The target is histone deacetylase complex subunit SAP18 from Pseudozyma flocculosa.

Target sequence: MAKPPSPGDDATPFLLRCYAKPGPFRPVQDFESGSRAQQDEYKLYVWKTTTLREVAQMLHEANPSLSQPLSLHAFRLIHVYRDRSRCSARSVGGGVTRVPLRDMEDLMDGIELDTATKRAIESLREESDESVAKRTLHQLAVQDGDLLDCTVKADPTIPTAPAAPRLGPGGHGPGRSRRS

Starting minibinder sequence: MKIEEIKKLMRESKQLSYPAETLIYIIRRVGRKNGNNDYAEKVIDKIEKKFRKLIGKFIKKIRELQQ

Here is the predicted structure of the unmutated complex.
């Protein structure tokens, strides 16, 4: 930031249309027709200094069921051409959590965690990207009329022990006797 | 206890508490999914004890840096 922002530009929020859903990015063509993406639209009032992490937080505030505590967000910018018959997309990045995950090492030092917990933590750390999360809308060169498209992954699903009943007689033996 | 000391600890604990809360959330979720809640709570107790020690060290470092 070589130049301090002018008070009017940085003090005044602007409207950013964001589209957020679980799963993969929708086809870019959905933005060309308009109506298919509208159910996933969030109108956010943001500043040039707003970060992608802050956008993820704003999306959660607008719809708490959109993300879980460990959800990873990925973003792309949609440029809408003047005639609205064409849109193009550019990837911005992913690995954005609502809460930073980097600082758990001191808490874990000397504590034995089970394998499933270690895998969950390692997977999140490998998939998270603090540099993307800290990028501002200014650094992303967001232009007037651009749309911000977001996908959200749910928290990792931890496989349950095979609780599916063992079909047939074997399933009621040792498991039931230890159920106390 | 001094109100000012509590306020200072609360500010500094946020820098340490977010990772702790996230780690505890992960441990509980794994324990719930695997049916091993008692083990998970024992590990969480160790995490909380370690967190309390780190807060103490953190406060000492802040005092040194404020000189």
């Amino acid at each position: 930031m070589a130049k301090p922002p002018s008070p009017g530009d940085d003090a005044t929020p602007f409207l950013l249309r964001c589209y957020a859903k679980p799963g993969p990015f929708r086809p870019v063509q959905d933005f060309e027709s308009g109506s298919r993406a509208q159910q996933d639209e969030y109108k956010l009032y943001v500043w040039k200094t707003t970060t992608l992490r802050e956008v993820a937080q704003m999306l959660h505030e607008a719809n708490p069921s959109l993300s879980q505590p460990l959800s990873l967000h990925a973003f792309r910018l949609i440029h809408v051409y003047r005639d609205r018959s064409r849109c193009s997309a550019r990837s911005v990045g992913g690995g954005v959590t609502r809460v930073p995950l980097r600082d758990m090492e001191d808490l874990m030092d000397g504590i034995e965690l089970d394998t499933a917990t270690k895998r969950a933590i390692e997977s999140l750390r490998e998939e998270s990207d603090e540099s993307v999360a800290k990028r501002t809308l200014h650094q992303l060169a967001v232009q007037d009329g651009d749309l911000l498209d977001c996908t959200v992954k749910a928290d990792p699903t931890i496989p349950t022990a095979p609780a599916a009943p063992r079909l047939g007689p074997g399933g009621h033996g040792p498991g039931r006797s230890r159920r106390s | 206890m001094k109100i000012e000391e509590i306020k200072k600890l609360m500010r500094e604990s946020k820098q340490l508490s977010y990772p702790a809360e996230t780690l505890i959330y992960i441990i509980r979720r794994v324990g719930r999914k695997n049916g091993n809640n008692d083990y998970a709570e024992k590990v969480i107790d160790k995490i909380e004890k370690k967190f309390r020690k780190l807060i103490g060290k953190f406060i000492k470092k802040i005092r040194e840096l404020q000189q």

All structures and binding effects described here are computed, not measured.

## Variant 1: T22Y/N34H

With the starting design as the baseline, T22Y/N34H sharply lowers predicted affinity for the target. Both positions lie in the binder's first helix. Thr22 only grazes the target's Leu70, Val99, Leu101 and Met104, while Asn34 sits lightly against Ala116, Thr160 and Ala161.

The variant cannot be placed reliably on the target, so its contacts are unknown. A tyrosine ring may be too bulky for the space around a threonine, but the histidine could also be responsible. The starting design remains the current lead.

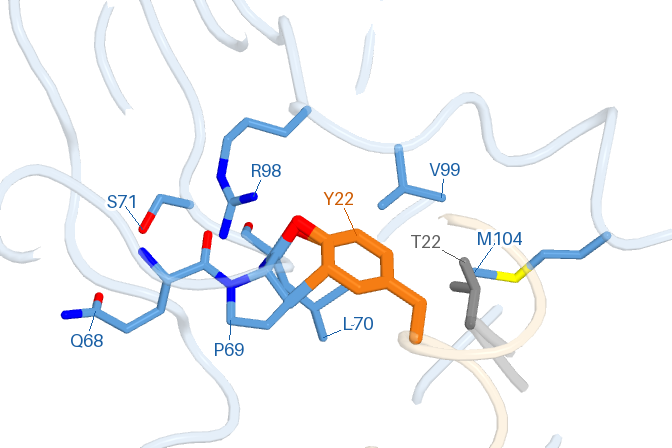
T22Y is shown near the target's Leu70, Val99 and Met104, with the old side chain in gray, the new one in orange and target residues in blue. Dashes in these pictures mark polar contacts in a single prediction; the text counts only contacts that most of the models share.

## Variant 2: L23I/K33E

The computed verdict on L23I/K33E is a neutral change. In the first helix, Leu23 rests against the target's Met104 and Met108. Isoleucine, equally large and nonpolar, keeps that packing and also reaches Leu107. Binder residue 33 lies against the target's Thr160 as either lysine or glutamate, which suggests that this contact does not depend on the sign of the charge. Neither swap is kept.

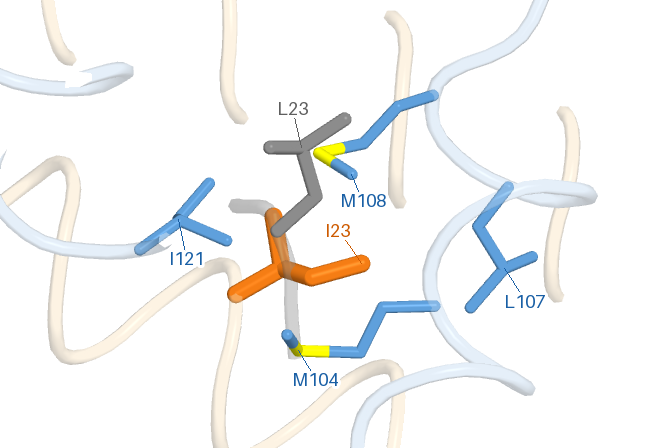
L23I is shown with the target's Met104, Leu107, Met108 and Ile121.

## Variant 3: R29H/Y39N

R29H/Y39N seems not to matter for predicted binding. The binder's Arg29 forms a salt bridge with the target's Asp155, hydrogen-bonds to the backbone of Pro156 and packs against Ile158. The shorter histidine retains only the packing. In the second helix, Tyr39 hydrogen-bonds to the target backbone at Glu112, whereas asparagine finds no lasting partner.

Elsewhere, the binder's Lys50 gains a hydrogen bond to the backbone of the target's Leu107, and the binder's Leu54 loses touch with that leucine. The lost polar bonds apparently cost little overall, perhaps because water can replace them. The current lead stands.

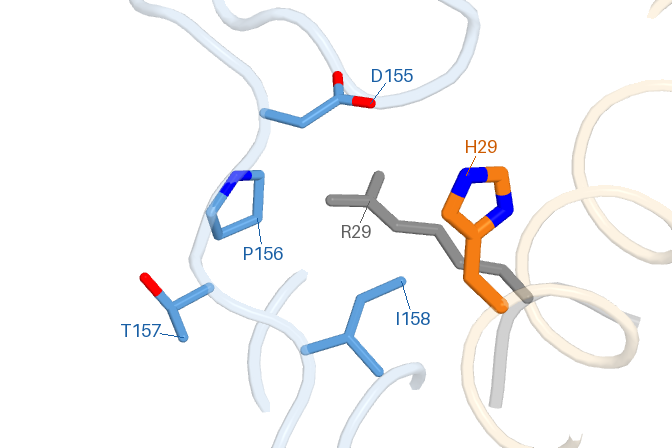
R29H is shown beside the target's Asp155, Pro156 and Ile158.

## Variant 4: V43P/K50N

Relative to the current lead, V43P/K50N lowers modelled affinity. Both swaps fall in the second helix. Val43 brushes the target's loop from Ile111 to Leu113, and proline is similarly peripheral. Lys50 lays its long side chain against the target's Leu107 and Ile111 and hydrogen-bonds to the backbone of Asp109. Asparagine bonds to the backbone of both Leu107 and Asp109 and still packs on Leu107, but loses Ile111.

The binder also shifts on the target. Proline lacks the amide hydrogen needed for helical hydrogen bonding, so a distorted helix is one possible cause and the lost packing another. Both swaps are discarded.

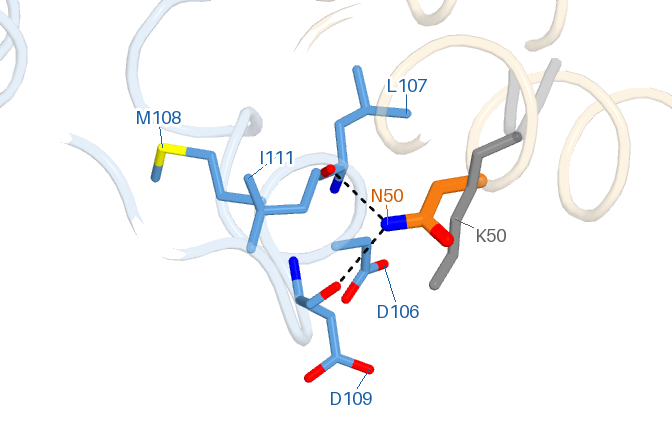
K50N is shown near the target's Leu107, Asp109 and Ile111, with the old binder laid onto the new pose.

## Variant 5: Y18H/V30L

For Y18H/V30L, the prediction is a setback. In the first helix, Tyr18 packs against the target's Val99, which histidine scarcely reaches. Val30 sits against the target's Ala116 and Ile158, and leucine keeps Ala116 but trades Ile158 for Thr117.

The binder's Arg29 also loses its bond to the target's Pro156, and its Leu54 leaves the target's Leu107. Weaker packing at 18 or a poorer fit at 30 could explain the result. The current lead is unchanged.

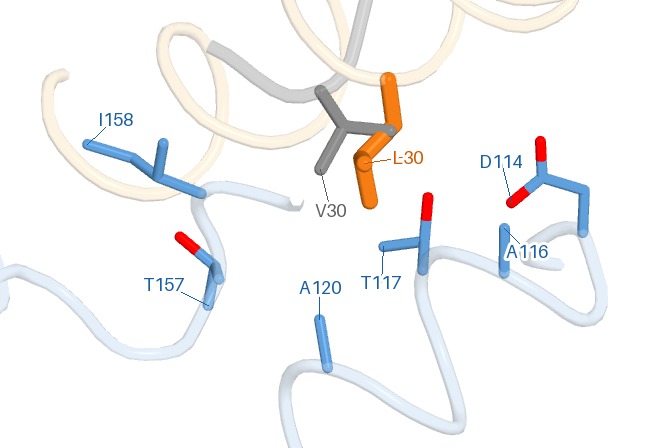
V30L is shown with the target's Ala116, Thr117 and Ile158.

## Variant 6: Y25W/R29F

Y25W/R29F seems to hurt binding in the model. Tyr25, one helical turn from Arg29, packs against the target's Pro69 and Leu70 and hydrogen-bonds to Asp155. Tryptophan is larger and has no hydroxyl, while phenylalanine cannot reproduce the arginine's salt bridge.

No dependable bound structure emerges, so any explanation is tentative. Since variant 3 tolerates losing the salt bridge, added bulk or the loss of both partners of Asp155 is a likelier cause. The pair is dropped.

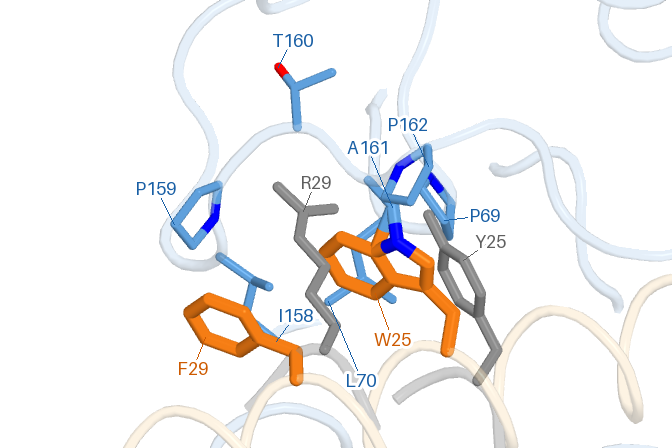
Y25W/R29F is shown with the target's Pro69, Leu70 and residues Ile158 to Pro162.

## Variant 7: A20P

Against the current lead, A20P lowers expected affinity. Ala20, in the first helix, makes only glancing contact with the target's Leu107, and proline packs against it properly. However, the binder moves. Its Thr22, Leu23 and Ile26 gain contacts with the target's Leu70, Leu107 and Thr157, respectively, while its Pro19 leaves Asp103 and Met104 and its Tyr25 leaves Pro69.

Consecutive prolines probably strain the helix, so a closer local contact comes with a poorer overall fit. Alanine stays.

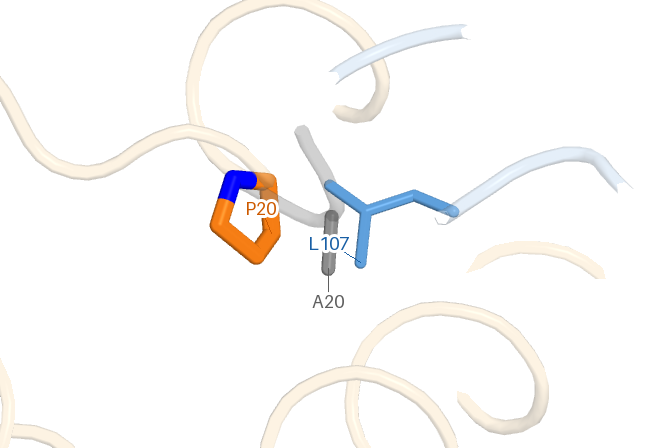
A20P is shown next to the target's Leu107.

## Variant 8: K33A/I47V

In the calculations, K33A/I47V amounts to an improvement. Alanine at 33 has only a slight touch on the target's Thr160, where lysine packed. In the second helix, valine at 47 preserves the isoleucine's contact with the target's Ile111.

The new contacts appear elsewhere: the binder's Pro19 meets the target's Pro100, and its Asn34 hydrogen-bonds to the backbone of Ala161. Smaller side chains may let the helices settle more comfortably, and alanine favors helix formation, but the two effects cannot be separated. This variant becomes the current lead.

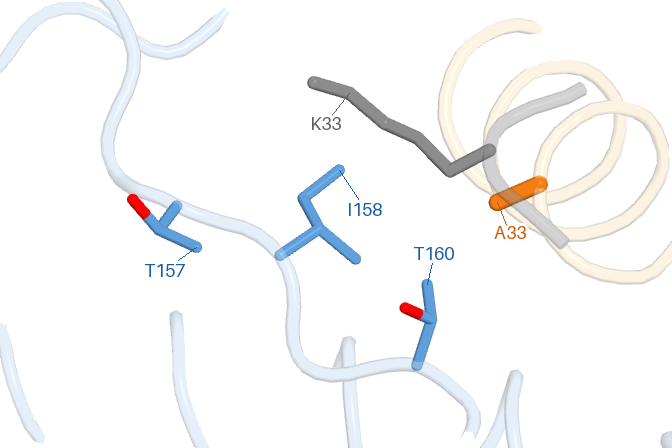
K33A is shown near the target's Thr157, Ile158 and Thr160.

## Variant 9: P19Q

P19Q seems to help predicted binding greatly. In the current lead, Pro19 of the first helix rests against the target's Val99, Pro100, Asp103 and Met104. Glutamine keeps the packing on Val99 and Met104 and adds hydrogen bonds to the backbone of Pro100 and Arg102.

Loops often leave backbone groups exposed, and a glutamine amide can both donate and accept hydrogen bonds, which proline's ring cannot. Removing proline may also relax the helix. In addition, the binder's Gln15 now packs on the target's Pro100 and its Lys50 on Asp109, although Asn34 loses its bond to the target's Ala161. Here the gain belongs to a single swap, which joins the current lead.

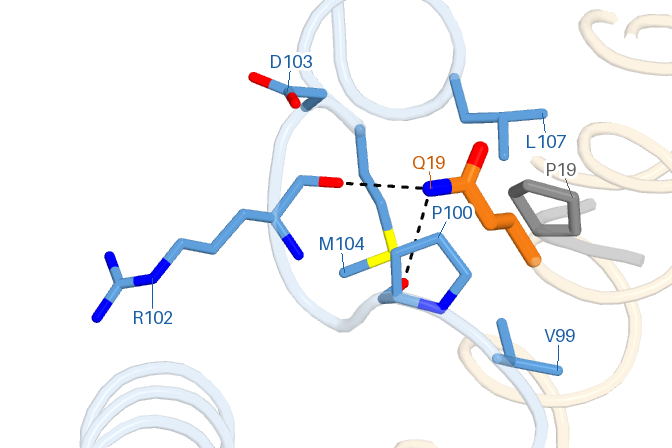
P19Q is shown with the target's Val99, Pro100, Arg102 and Met104.

## Variant 10: L16M/F51Y

With the new lead as the baseline, L16M/F51Y leaves computed affinity about level. Leu16 in the first helix and Phe51 in the second both press on the target's Leu107, as do their replacements. Methionine remains nonpolar and tyrosine retains the aromatic ring, so each plausibly offers an equivalent surface. Neither is adopted.

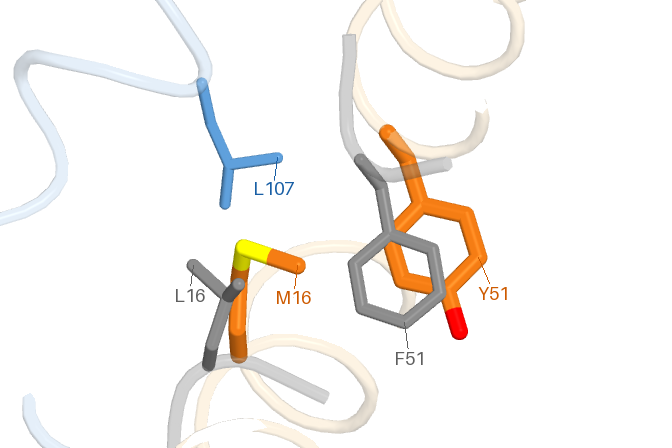
L16M/F51Y is shown around the target's Leu107.

## Variant 11: S17A

S17A comes out as a neutral change in the prediction. Neither serine nor alanine at this first-helix position makes sustained contact with the target. Any benefit from alanine's preference for helices is apparently too small to register, and serine is retained.

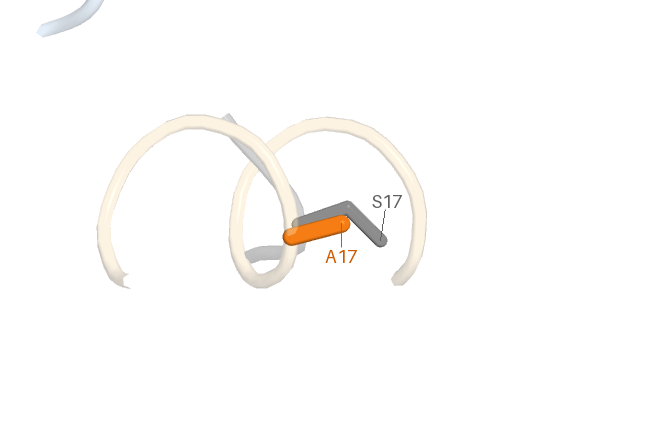
S17A is shown with no target residue close enough to be drawn.

## Variant 12: Y18Q/R29K

Y18Q/R29K seems to help binding, as modelled. In the current lead, Tyr18 packs against the target's Gln57 and Val99, and glutamine keeps only Val99. Lysine at 29 preserves the salt bridge with the target's Asp155 and the packing on Ile158, but gives up the arginine's bond to the backbone of Pro156.

The contacts do not explain the gain, and neither swap is tested alone. They do indicate that an aromatic ring at 18 and the bond to Pro156 are dispensable. Both swaps pass into the current lead.

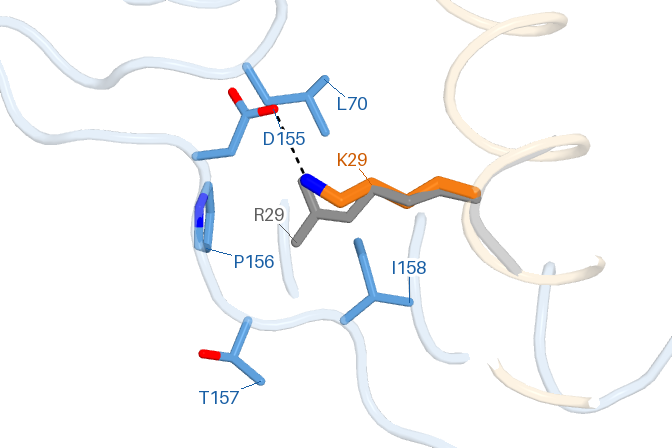
R29K is shown beside the target's Asp155, Pro156 and Ile158.

## Variant 13: K57R

Compared with the current lead, K57R keeps predicted affinity at baseline. Binder residue 57 lies in the second helix and has no persistent target partner in either form. Exchanging one positive side chain for another there gives the target little to respond to, and lysine stays.

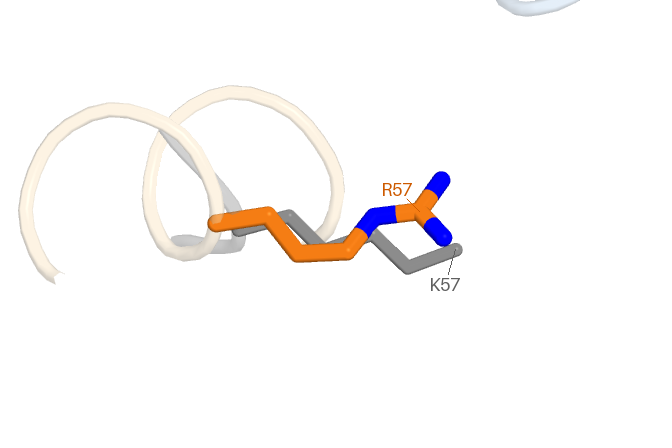
K57R is shown with no target residue near enough to appear.

## Variant 14: Q15L/I27V

The modelled result for Q15L/I27V is a neutral change. Both swaps are in the first helix. Leucine at 15 packs against the target's Pro100, as glutamine does. Shortening Ile27 to valine removes its contact with the target's Leu113 and leaves a faint one with Thr117, while the binder's Tyr39 gains a hydrogen bond to the backbone of Asp114. These small changes may offset one another or simply matter little. The current lead is retained.

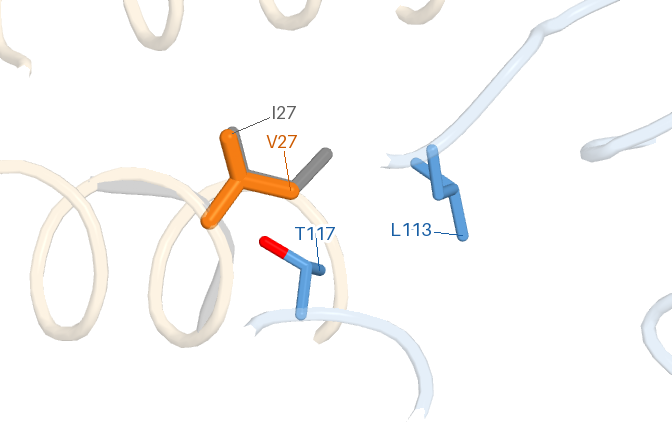
I27V is shown with the target's Leu113 and Thr117.

## Variant 15: Q15L/Y39K

Q15L/Y39K appears to make no difference to expected binding. Leu15 again lies against the target's Pro100. The binder's Tyr39 bonds to the backbone of the target's Glu112 and packs on Asp114, but lysine engages neither steadily, despite their opposite charge. Together with variant 3, this suggests that the tyrosine contributes only modestly, and that a nearby acid does not guarantee a salt bridge. Neither swap is carried forward.

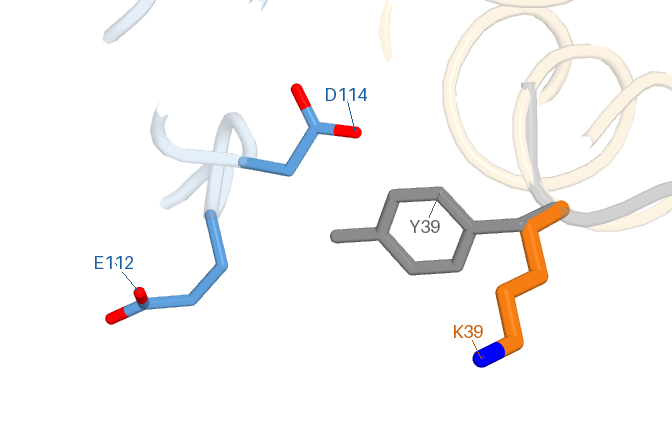
Y39K is shown near the target's Glu112 and Asp114.

## Variant 16: L16N/F51I

Set against the current lead, L16N/F51I holds predicted affinity at about the same level. Polar asparagine at 16 largely gives up the leucine's contact with the target's Leu107, while isoleucine at 51 maintains the phenylalanine's. The binder's Asn34 gains a hydrogen bond to the backbone of the target's Thr160, and its Lys46 loses contact with Ile111.

Several binder residues surround Leu107, which may explain why loosening one is tolerated. The swaps are not kept.

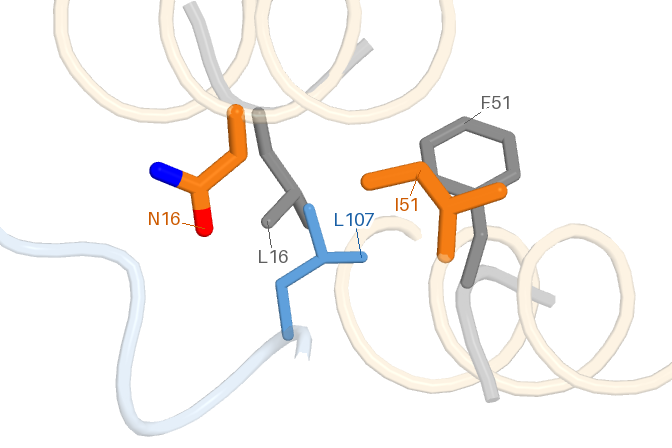
L16N/F51I is shown around the target's Leu107.

## The final design

The best design is variant 12, which carries Y18Q/P19Q/R29K/K33A/I47V. It is predicted to bind far better than the starting design, with a confidently modelled interface.

Final sequence: MKIEEIKKLMRESKQLSQQAETLIYIIRKVGRANGNNDYAEKVIDKVEKKFRKLIGKFIKKIRELQQ

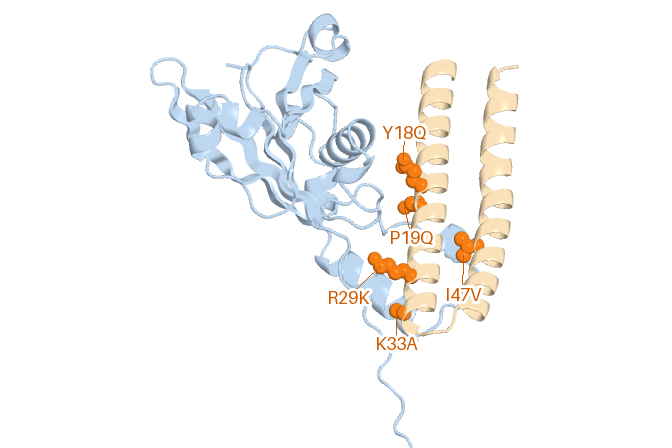
The final complex is shown with the target in pale blue, the binder in pale orange and the side chains that differ from the start as orange spheres.

## What the target wants from a binder

The predictions most clearly favor glutamine at binder position 19, where it packs on the target's Val99 and Met104 and bonds to the backbone of Pro100 and Arg102. Glutamine at 18 adds packing on Val99. Farther along the first helix, the favored arrangement has Tyr25 against the target's Pro69, Leu70 and Asp155, and Lys29 paired with Asp155, although that salt bridge does not appear essential. Compact nonpolar residues at 26, 27 and 30 cover the target's Leu70, Leu113, Ala116, Thr117, Ile121 and Leu124.

The target's Leu107 and Ile111 form another hydrophobic anchor, met by binder residues 16, 20, 46, 47, 50, 51 and 54. Aromatic and aliphatic side chains both appear acceptable at 51, and Lys50 combines packing with a salt bridge to the target's Asp109. The smaller Ala33 and Val47 are favored as a pair. Binder positions 15, 16, 17, 39 and 57 tolerate the swaps tried.

The predictions argue against proline at 19 or 20. They also disfavor T22Y/N34H most strongly, along with Y25W/R29F, Y18H/V30L and V43P/K50N. The individual swaps in these pairs remain unresolved, but together they advise caution with extra bulk on the first helix's binding face and with proline inside either helix.